# A nanobody against 3-oxoacyl-[acyl-carrier-protein] reductase

The starting design is a 122-residue nanobody modelled with all three CDR loops against a largely helical surface of 3-oxoacyl-[acyl-carrier-protein] reductase from Actinomycetes. The target sequence may represent just one domain of the enzyme.

Target: MGVRVNELQPGVIDTEMTQANPEGTQAVAETGIPMRRVGQAREIATTIAFLRSDEASYIIGAHLAVDGGFLA

Starting nanobody: EVQLQASGGGLVQAGGSLRLSCAASGSGIAVISMAWYRQSPGKERELVAKSLVRRNTYADSVKGRFTISNDAAKNTVDLQMNSLKPEDTAVYYCNADVLRITSGSISEQNVWGQGTQVTVSS

The predicted pose of the binder on its target:
Amino acid sequence: MGVRVNELQPGVIDTEMTQANPEGTQAVAETGIPMRRVGQAREIATTIAFLRSDEASYIIGAHLAVDGGFLA
Amino acid sequence: EVQLQASGGGLVQAGGSLRLSCAASGSGIAVISMAWYRQSPGKERELVAKSLVRRNTYADSVKGRFTISNDAAKNTVDLQMNSLKPEDTAVYYCNADVLRITSGSISEQNVWGQGTQVTVSS
């Protein structure tokens, strides 16, 4: 059986770069991200795992933003 | 670079228990899935247990005796091995699909840990 393929678009994620500028990162989160925080790598990874699981069996060809609402 | 460190092996009497642990380390990483494999001398490496989301799968030979669990906050996965038998003697390896997010890039790697010896005496 074929492999289901979906595309995932992460938002602003807590990384070495964001940690080097915490005040600027917080300003972006407070003004530009509806959830008022950056995301964690774990939040992207768990979404990938879900999309690969049997619980997502009818999802294929999707474009999914995982960004705390940043691009909404 | 992403690394997996396996630990917890040792020598145990038949009927005993051991708990193996596998930790992923690296900057900006998150584990998508983890699995434990084992290999006895002269045999091919075989899947023992795999954890993905809330779904765990097990080799038939270990069902009911082994339990895989993960701690996503710590990027660790453990294998609790109960009612051990001499045929469980093997080198145990963890394997993980790991997401790495750095400035300007996102990547996924499949990574193997170093083996940890489990020896079950009769």

All structures and binding effects described here are computed, not measured. Residues are numbered sequentially along each chain, without an antibody numbering scheme.

The nanobody's Ala30 and Ile32 (CDR1), Leu52 and Val53 (CDR2), and Leu99 (CDR3) cover a mostly nonpolar helix face formed by target Ala41, Ile44, Ala45, Ile48 and Ala49. Ala30 and framework Ala72 also meet target Arg42. Further along CDR3, Ile101 and Ser103 reach a target loop at Ile13 and nearby Met17, respectively, while Glu108 forms a salt bridge with target Arg52.

## 1. Val53 to Asn

Swapping Val53 to Asn in CDR2 makes computed binding go up. Valine touches only target Ala49. Asparagine keeps that contact, adds Phe50 and Ser53, and hydrogen-bonds to the target's Ser53 and Glu55. Its amide probably suits this spot because the nonpolar helix face gives way here to a polar loop. This candidate becomes the current lead.

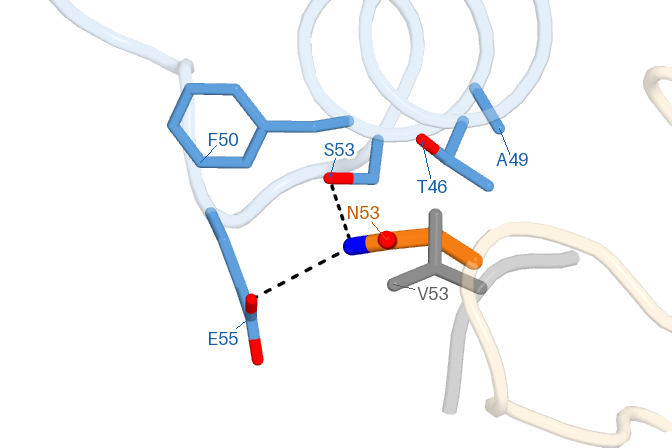
Val53 to Asn beside target Ala49, Phe50, Ser53 and Glu55, with the old side chain gray, the new one orange and target residues blue. In every panel, a dashed line is a polar contact in that particular model; a bond that most other predictions lack is treated as absent in the text.

## 2. Asn53 to Ile

With Asn53 changed to Ile, the candidate ranks lower. Isoleucine only grazes target Thr46 and Ala49, and its hydrocarbon side chain cannot hydrogen-bond to target Ser53 or Glu55. The loss of those polar partners is a likely cause, and Asn53 stays.

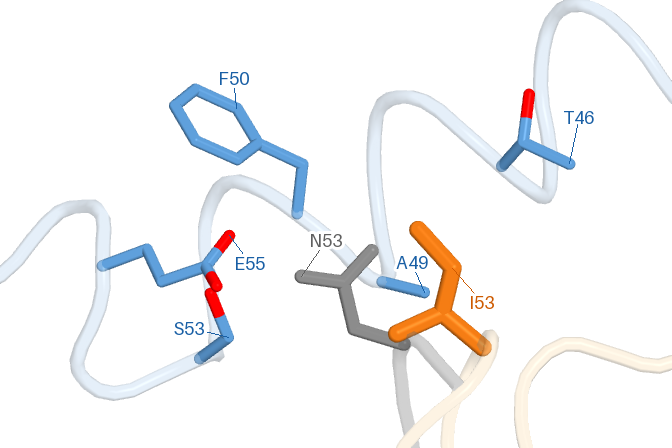
Asn53 to Ile, shown with target Thr46, Ala49, Phe50, Ser53 and Glu55.

## 3. Leu52 to Ala

The CDR2 swap of Leu52 to Ala underperforms in silico. Leucine rests against target Ala49 and Arg52, whereas alanine makes no lasting contact. Binder Asn53 and Arg54 pick up some packing, but Ile32 loses target Ile48 and Ala49, and Ser27 loses a hydrogen bond to target Glu16. Leucine's bulk seems to help seat CDR1 as well as CDR2, and it is retained.

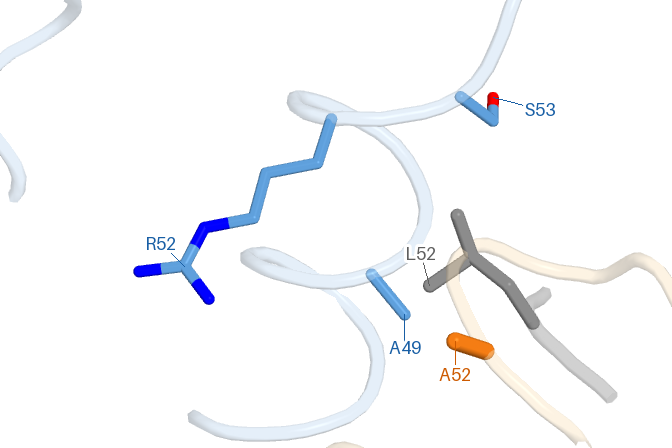
Leu52 to Ala near target Ala49, Arg52 and Ser53.

## 4. Ile29 to Leu and Ile101 to Ser

Together, Ile29 to Leu in CDR1 and Ile101 to Ser in CDR3 outperform the current lead in silico. Position 29 gives up a faint contact with target Ala41. Position 101 leaves target Ile13, Ala41 and Ile44 to lie against Thr15 and hydrogen-bond to the backbone of Asp14. Binder Ile106 takes over the contact with Ile13, while the bond from Ser27 to target Glu16 disappears.

A small polar residue may fit well beside the exposed loop backbone, but this comparison cannot divide the credit. Both swaps are carried forward.

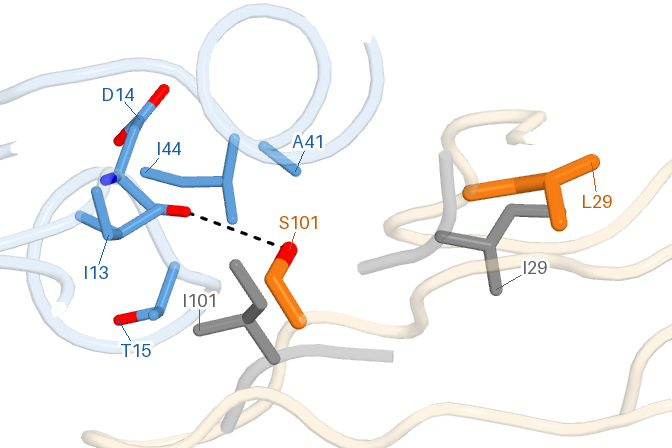
Ile101 to Ser and Ile29 to Leu, with target Ile13, Asp14, Thr15, Ala41 and Ile44.

## 5. Thr102 to Ile

Changing Thr102 to Ile in CDR3 leaves computed binding about level. Threonine brushes target Thr15, and isoleucine brushes Glu16 instead. Neither engages the surface closely, which may explain why polarity matters little here. The current lead keeps Thr102.

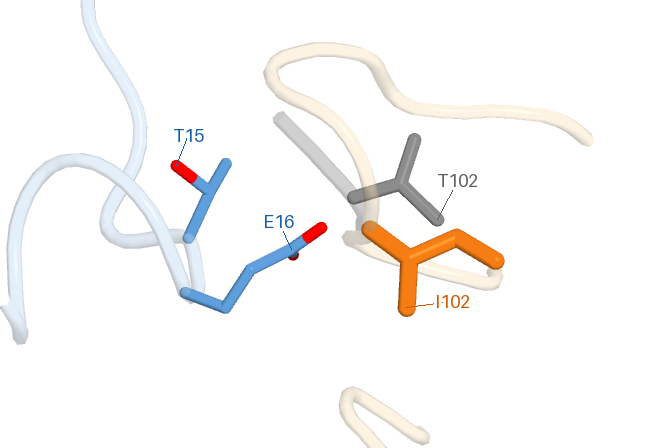
Thr102 to Ile beside target Thr15 and Glu16.

## 6. Ile32 to Leu and Asn53 to Val

Pairing Ile32 to Leu with Asn53 to Val sends computed binding sharply down. In the current lead, Ile32 covers target Ala45, Ile48 and Ala49, and Asn53 bonds to target Ser53 and Glu55. The candidate cannot be placed reliably on the target, so its contacts are unknown. Either swap could be responsible, and neither is kept.

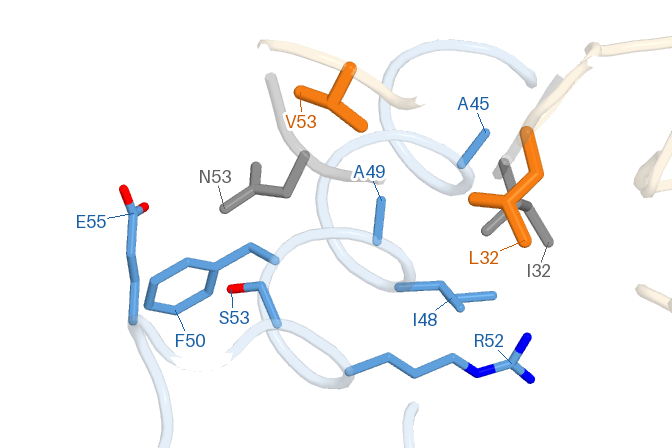
Ile32 to Leu and Asn53 to Val, with target Ala45, Ile48, Ala49, Phe50, Ser53 and Glu55.

## 7. Ile32 to Leu and Ser101 to Gln

The combination of Ile32 to Leu and Ser101 to Gln ranks far lower. It alters both the helix contact of Ile32 and the residue that bonds to the backbone of target Asp14, and again no trustworthy arrangement emerges. Suspicion falls on Leu32, shared with the previous candidate, though glutamine's own effect is unresolved. Both swaps are dropped.

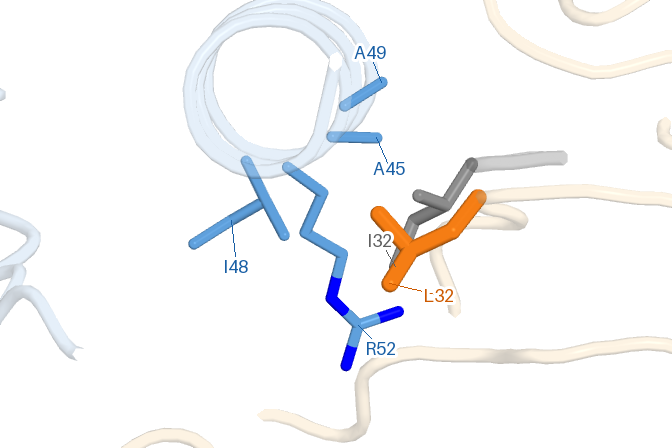
The Ile32 to Leu swap near target Ala45, Ile48, Ala49 and Arg52.

## 8. Ile32 to Leu

On its own, Ile32 to Leu is computed to be strongly unfavorable. The modelled complex again becomes uncertain, so this swap alone suffices for a drop like those of the preceding pairs. Leucine matches isoleucine in size and hydrophobicity but branches one carbon farther from the backbone. The patch at target Ala45, Ile48 and Ala49 therefore appears to select for shape, although an effect on the CDR1 conformation is also possible. Ile32 remains.

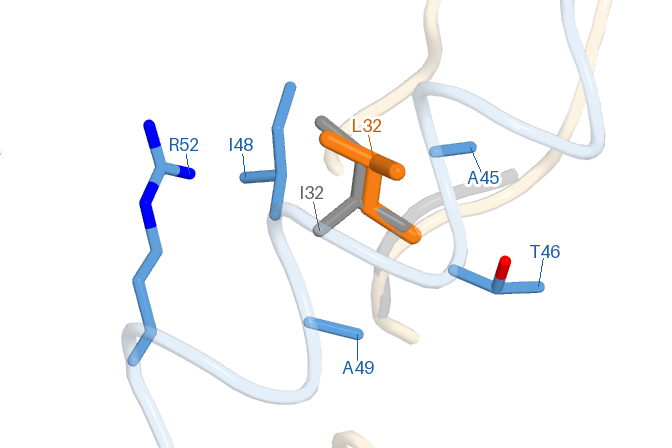
Ile32 to Leu, with the variant overlaid on the earlier design's position, near target Ala45, Thr46, Ile48 and Ala49.

## 9. Ser103 to Ala

The candidate with Ser103 swapped to Ala in CDR3 ranks about the same. Serine skims target Thr15 and Met17, and alanine skims only Met17. The hydroxyl apparently contributes little at this fringe of the site, and the current lead is unchanged.

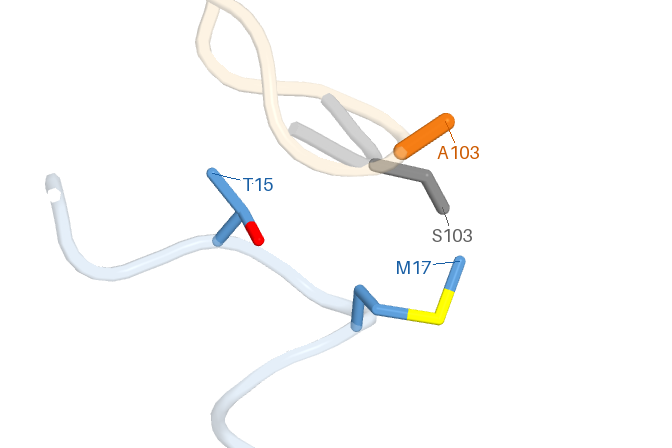
Ser103 to Ala beside target Thr15 and Met17.

## 10. Asn53 to Met

Computed binding goes down when Asn53 is changed to Met. Methionine preserves the packing against target Ala49 and Phe50 but loses the hydrogen bonds to Ser53 and Glu55. Since much of the nonpolar contact survives, the polar interactions look like the source of asparagine's advantage. Methionine is not adopted.

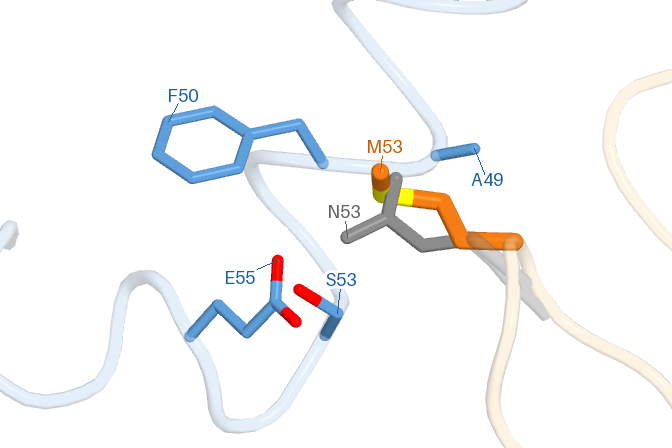
Asn53 to Met, with target Ala49, Phe50, Ser53 and Glu55.

## 11. Gly28 to Leu

Swapping Gly28 to Leu in CDR1 is computed to be favorable. Neither residue holds a steady contact with the target, but the neighboring Leu29 now settles against target Ala41. Replacing a flexible glycine may steady the loop, although the contacts do not establish this. The candidate takes over as the current lead.

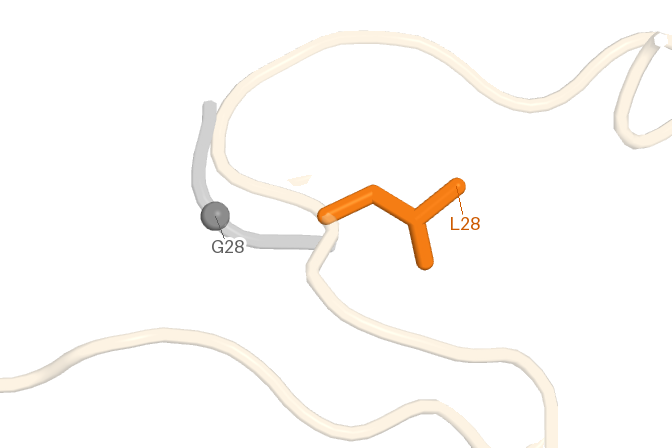
Gly28 to Leu, with the old binder overlaid on the new position and no target residue close enough to draw.

## 12. Leu29 to Val and Leu52 to Ile

A candidate carrying Leu29 to Val and Leu52 to Ile underperforms in silico. Valine still meets target Ala41. Isoleucine, however, keeps only Ala49, losing leucine's contacts with target Arg52 and Ser53. Reduced reach at position 52 would agree with the alanine result, but the swaps are not separated here. Both leucines stay.

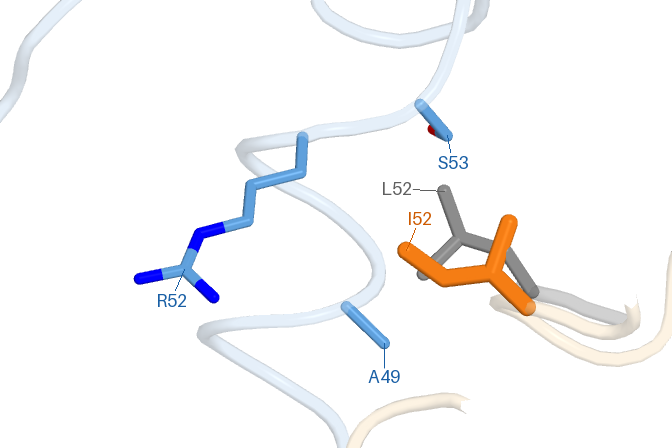
The Leu52 to Ile swap near target Ala49, Arg52 and Ser53.

## 13. Asn53 to Ile

Made on the lead that now includes Leu28, Asn53 to Ile again ranks lower. This time isoleucine sits against target Ala45, Thr46 and Ala49, and binder Arg55 gains contact with target Ser53. Even this fuller packing seems unable to replace asparagine's hydrogen bonds, so the swap is discarded.

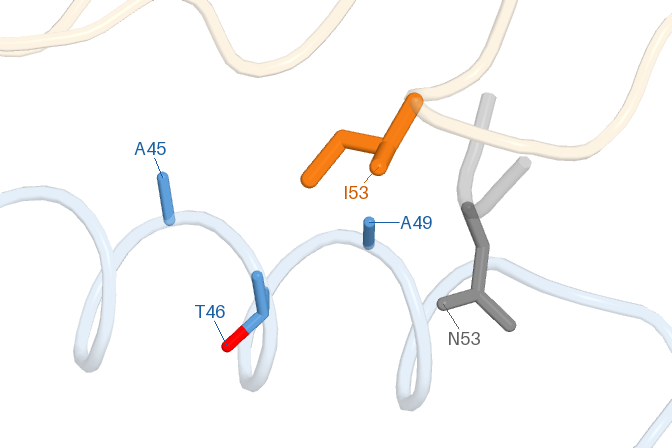
Asn53 to Ile, with the old binder overlaid on the new position, near target Ala45, Thr46 and Ala49.

## 14. Ala30 to Val

Changing Ala30 to Val in CDR1 makes computed binding go down steeply. Alanine lies against target Ala41, while the valine candidate has no dependable placement. Where loop and helix approach closely, the extra methyl groups may simply not fit, though no clash is demonstrated. Ala30 is kept.

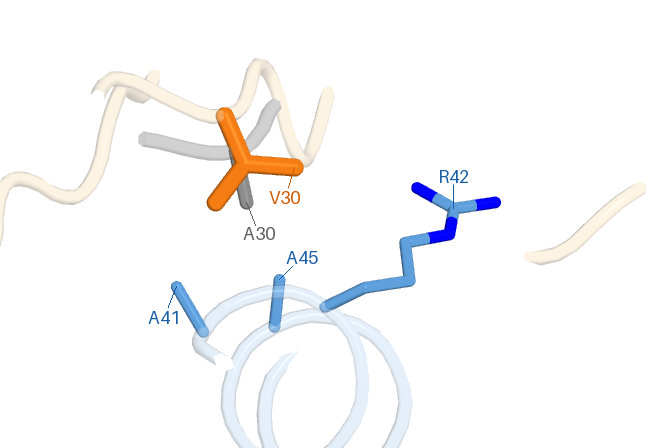
Ala30 to Val, with the variant overlaid on the earlier design's position, near target Ala41, Arg42 and Ala45.

## 15. Ser101 to Ile

Reverting Ser101 to Ile is computed to be unfavorable. Serine by now only grazes target Thr15, and isoleucine packs against it more fully. Binder Leu29 also gains Thr15 and Glu108 gains target Ile48, but Ile106 loses target Ile44.

This single swap supports serine at 101, though the earlier backbone hydrogen bond is no longer evident as a reason. A small residue may instead leave Ile106 room to sit well. Ser101 stays.

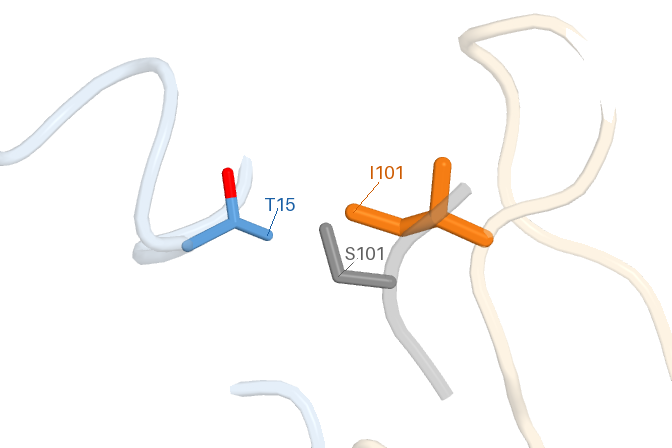
Ser101 to Ile beside target Thr15.

## 16. Ile32 to Leu and Asn53 to Val

Repeated on the current lead, Ile32 to Leu with Asn53 to Val underperforms badly in silico. Ile32's helix packing and Asn53's hydrogen bonds give way to a complex too uncertain to interpret. The addition of Leu28 does not rescue this pair, and it is set aside.

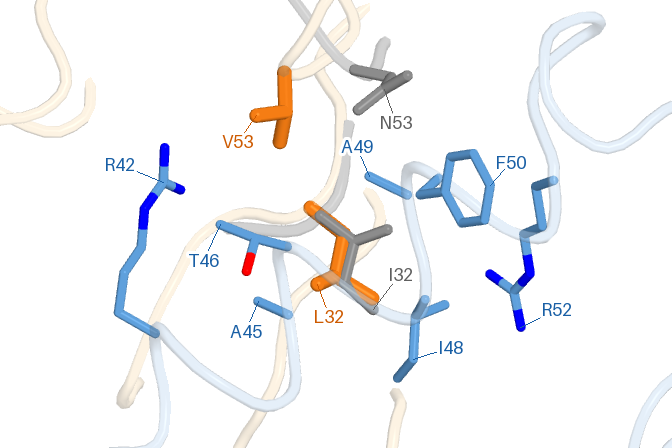
Asn53 to Val and Ile32 to Leu, with the variant overlaid on the earlier design's position, near target Ala45, Ile48, Ala49 and Phe50.

## 17. Asn53 to Val and Gly104 to Asp

With Asn53 changed to Val and CDR3's Gly104 to Asp, the candidate ranks far lower. Valine retains only target Ala49, and aspartate loses glycine's light touch on target Met17. Binder Arg55 also switches its salt bridge from target Glu55 to Asp54. The missing hydrogen bonds at position 53 probably contribute, but aspartate's share is unknown. Neither swap is taken up.

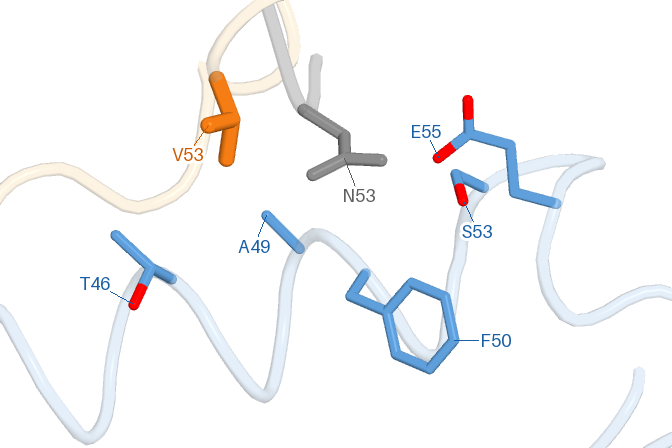
The Asn53 to Val swap, with target Thr46, Ala49, Phe50, Ser53 and Glu55.

## The resulting design and what the target favors

The best design overall is candidate 11, which carries Gly28 to Leu, Ile29 to Leu, Val53 to Asn and Ile101 to Ser. It ranks far higher than the start, and its interface is predicted with moderate confidence.

Final nanobody: EVQLQASGGGLVQAGGSLRLSCAASGSLLAVISMAWYRQSPGKERELVAKSLNRRNTYADSVKGRFTISNDAAKNTVDLQMNSLKPEDTAVYYCNADVLRSTSGSISEQNVWGQGTQVTVSS

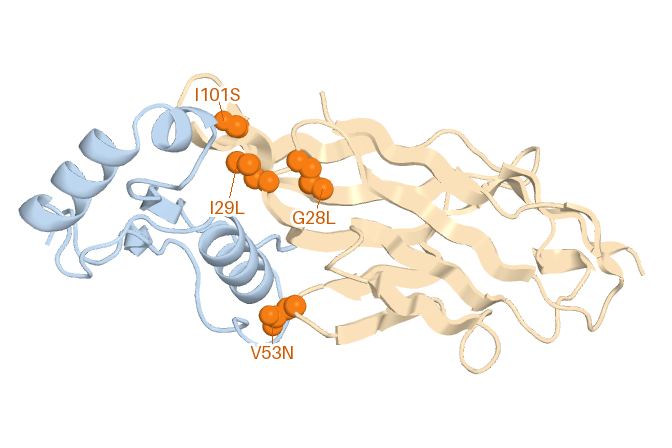
The final complex, with the target pale blue, the binder pale orange and side chains that differ from the start as orange spheres.

The predictions favor a closely fitted nonpolar center on the target helix from Ala41 to Ala49. The binder supplies a small alanine at 30, isoleucine at 32 and leucine at 52. Leu29, Leu99 and Ile106 extend this surface, with Ile106 reaching target Pro10, Ile13 and Ile44, though none of these three is tested alone.

At the polar border, they favor asparagine at binder position 53, hydrogen-bonded to target Ser53 and Glu55. Modelled salt bridges, also untested, join binder Arg55 to target Glu55 and binder Asp97 and Glu108 to target Arg52. Leucine at 28 and serine at 101 appear to help indirectly, while positions 102 and 103 tolerate the swaps tried.

The changes to avoid, by these predictions, are leucine at 32, valine at 30, alanine at 52, isoleucine at 101, and nonpolar valine, isoleucine or methionine at 53.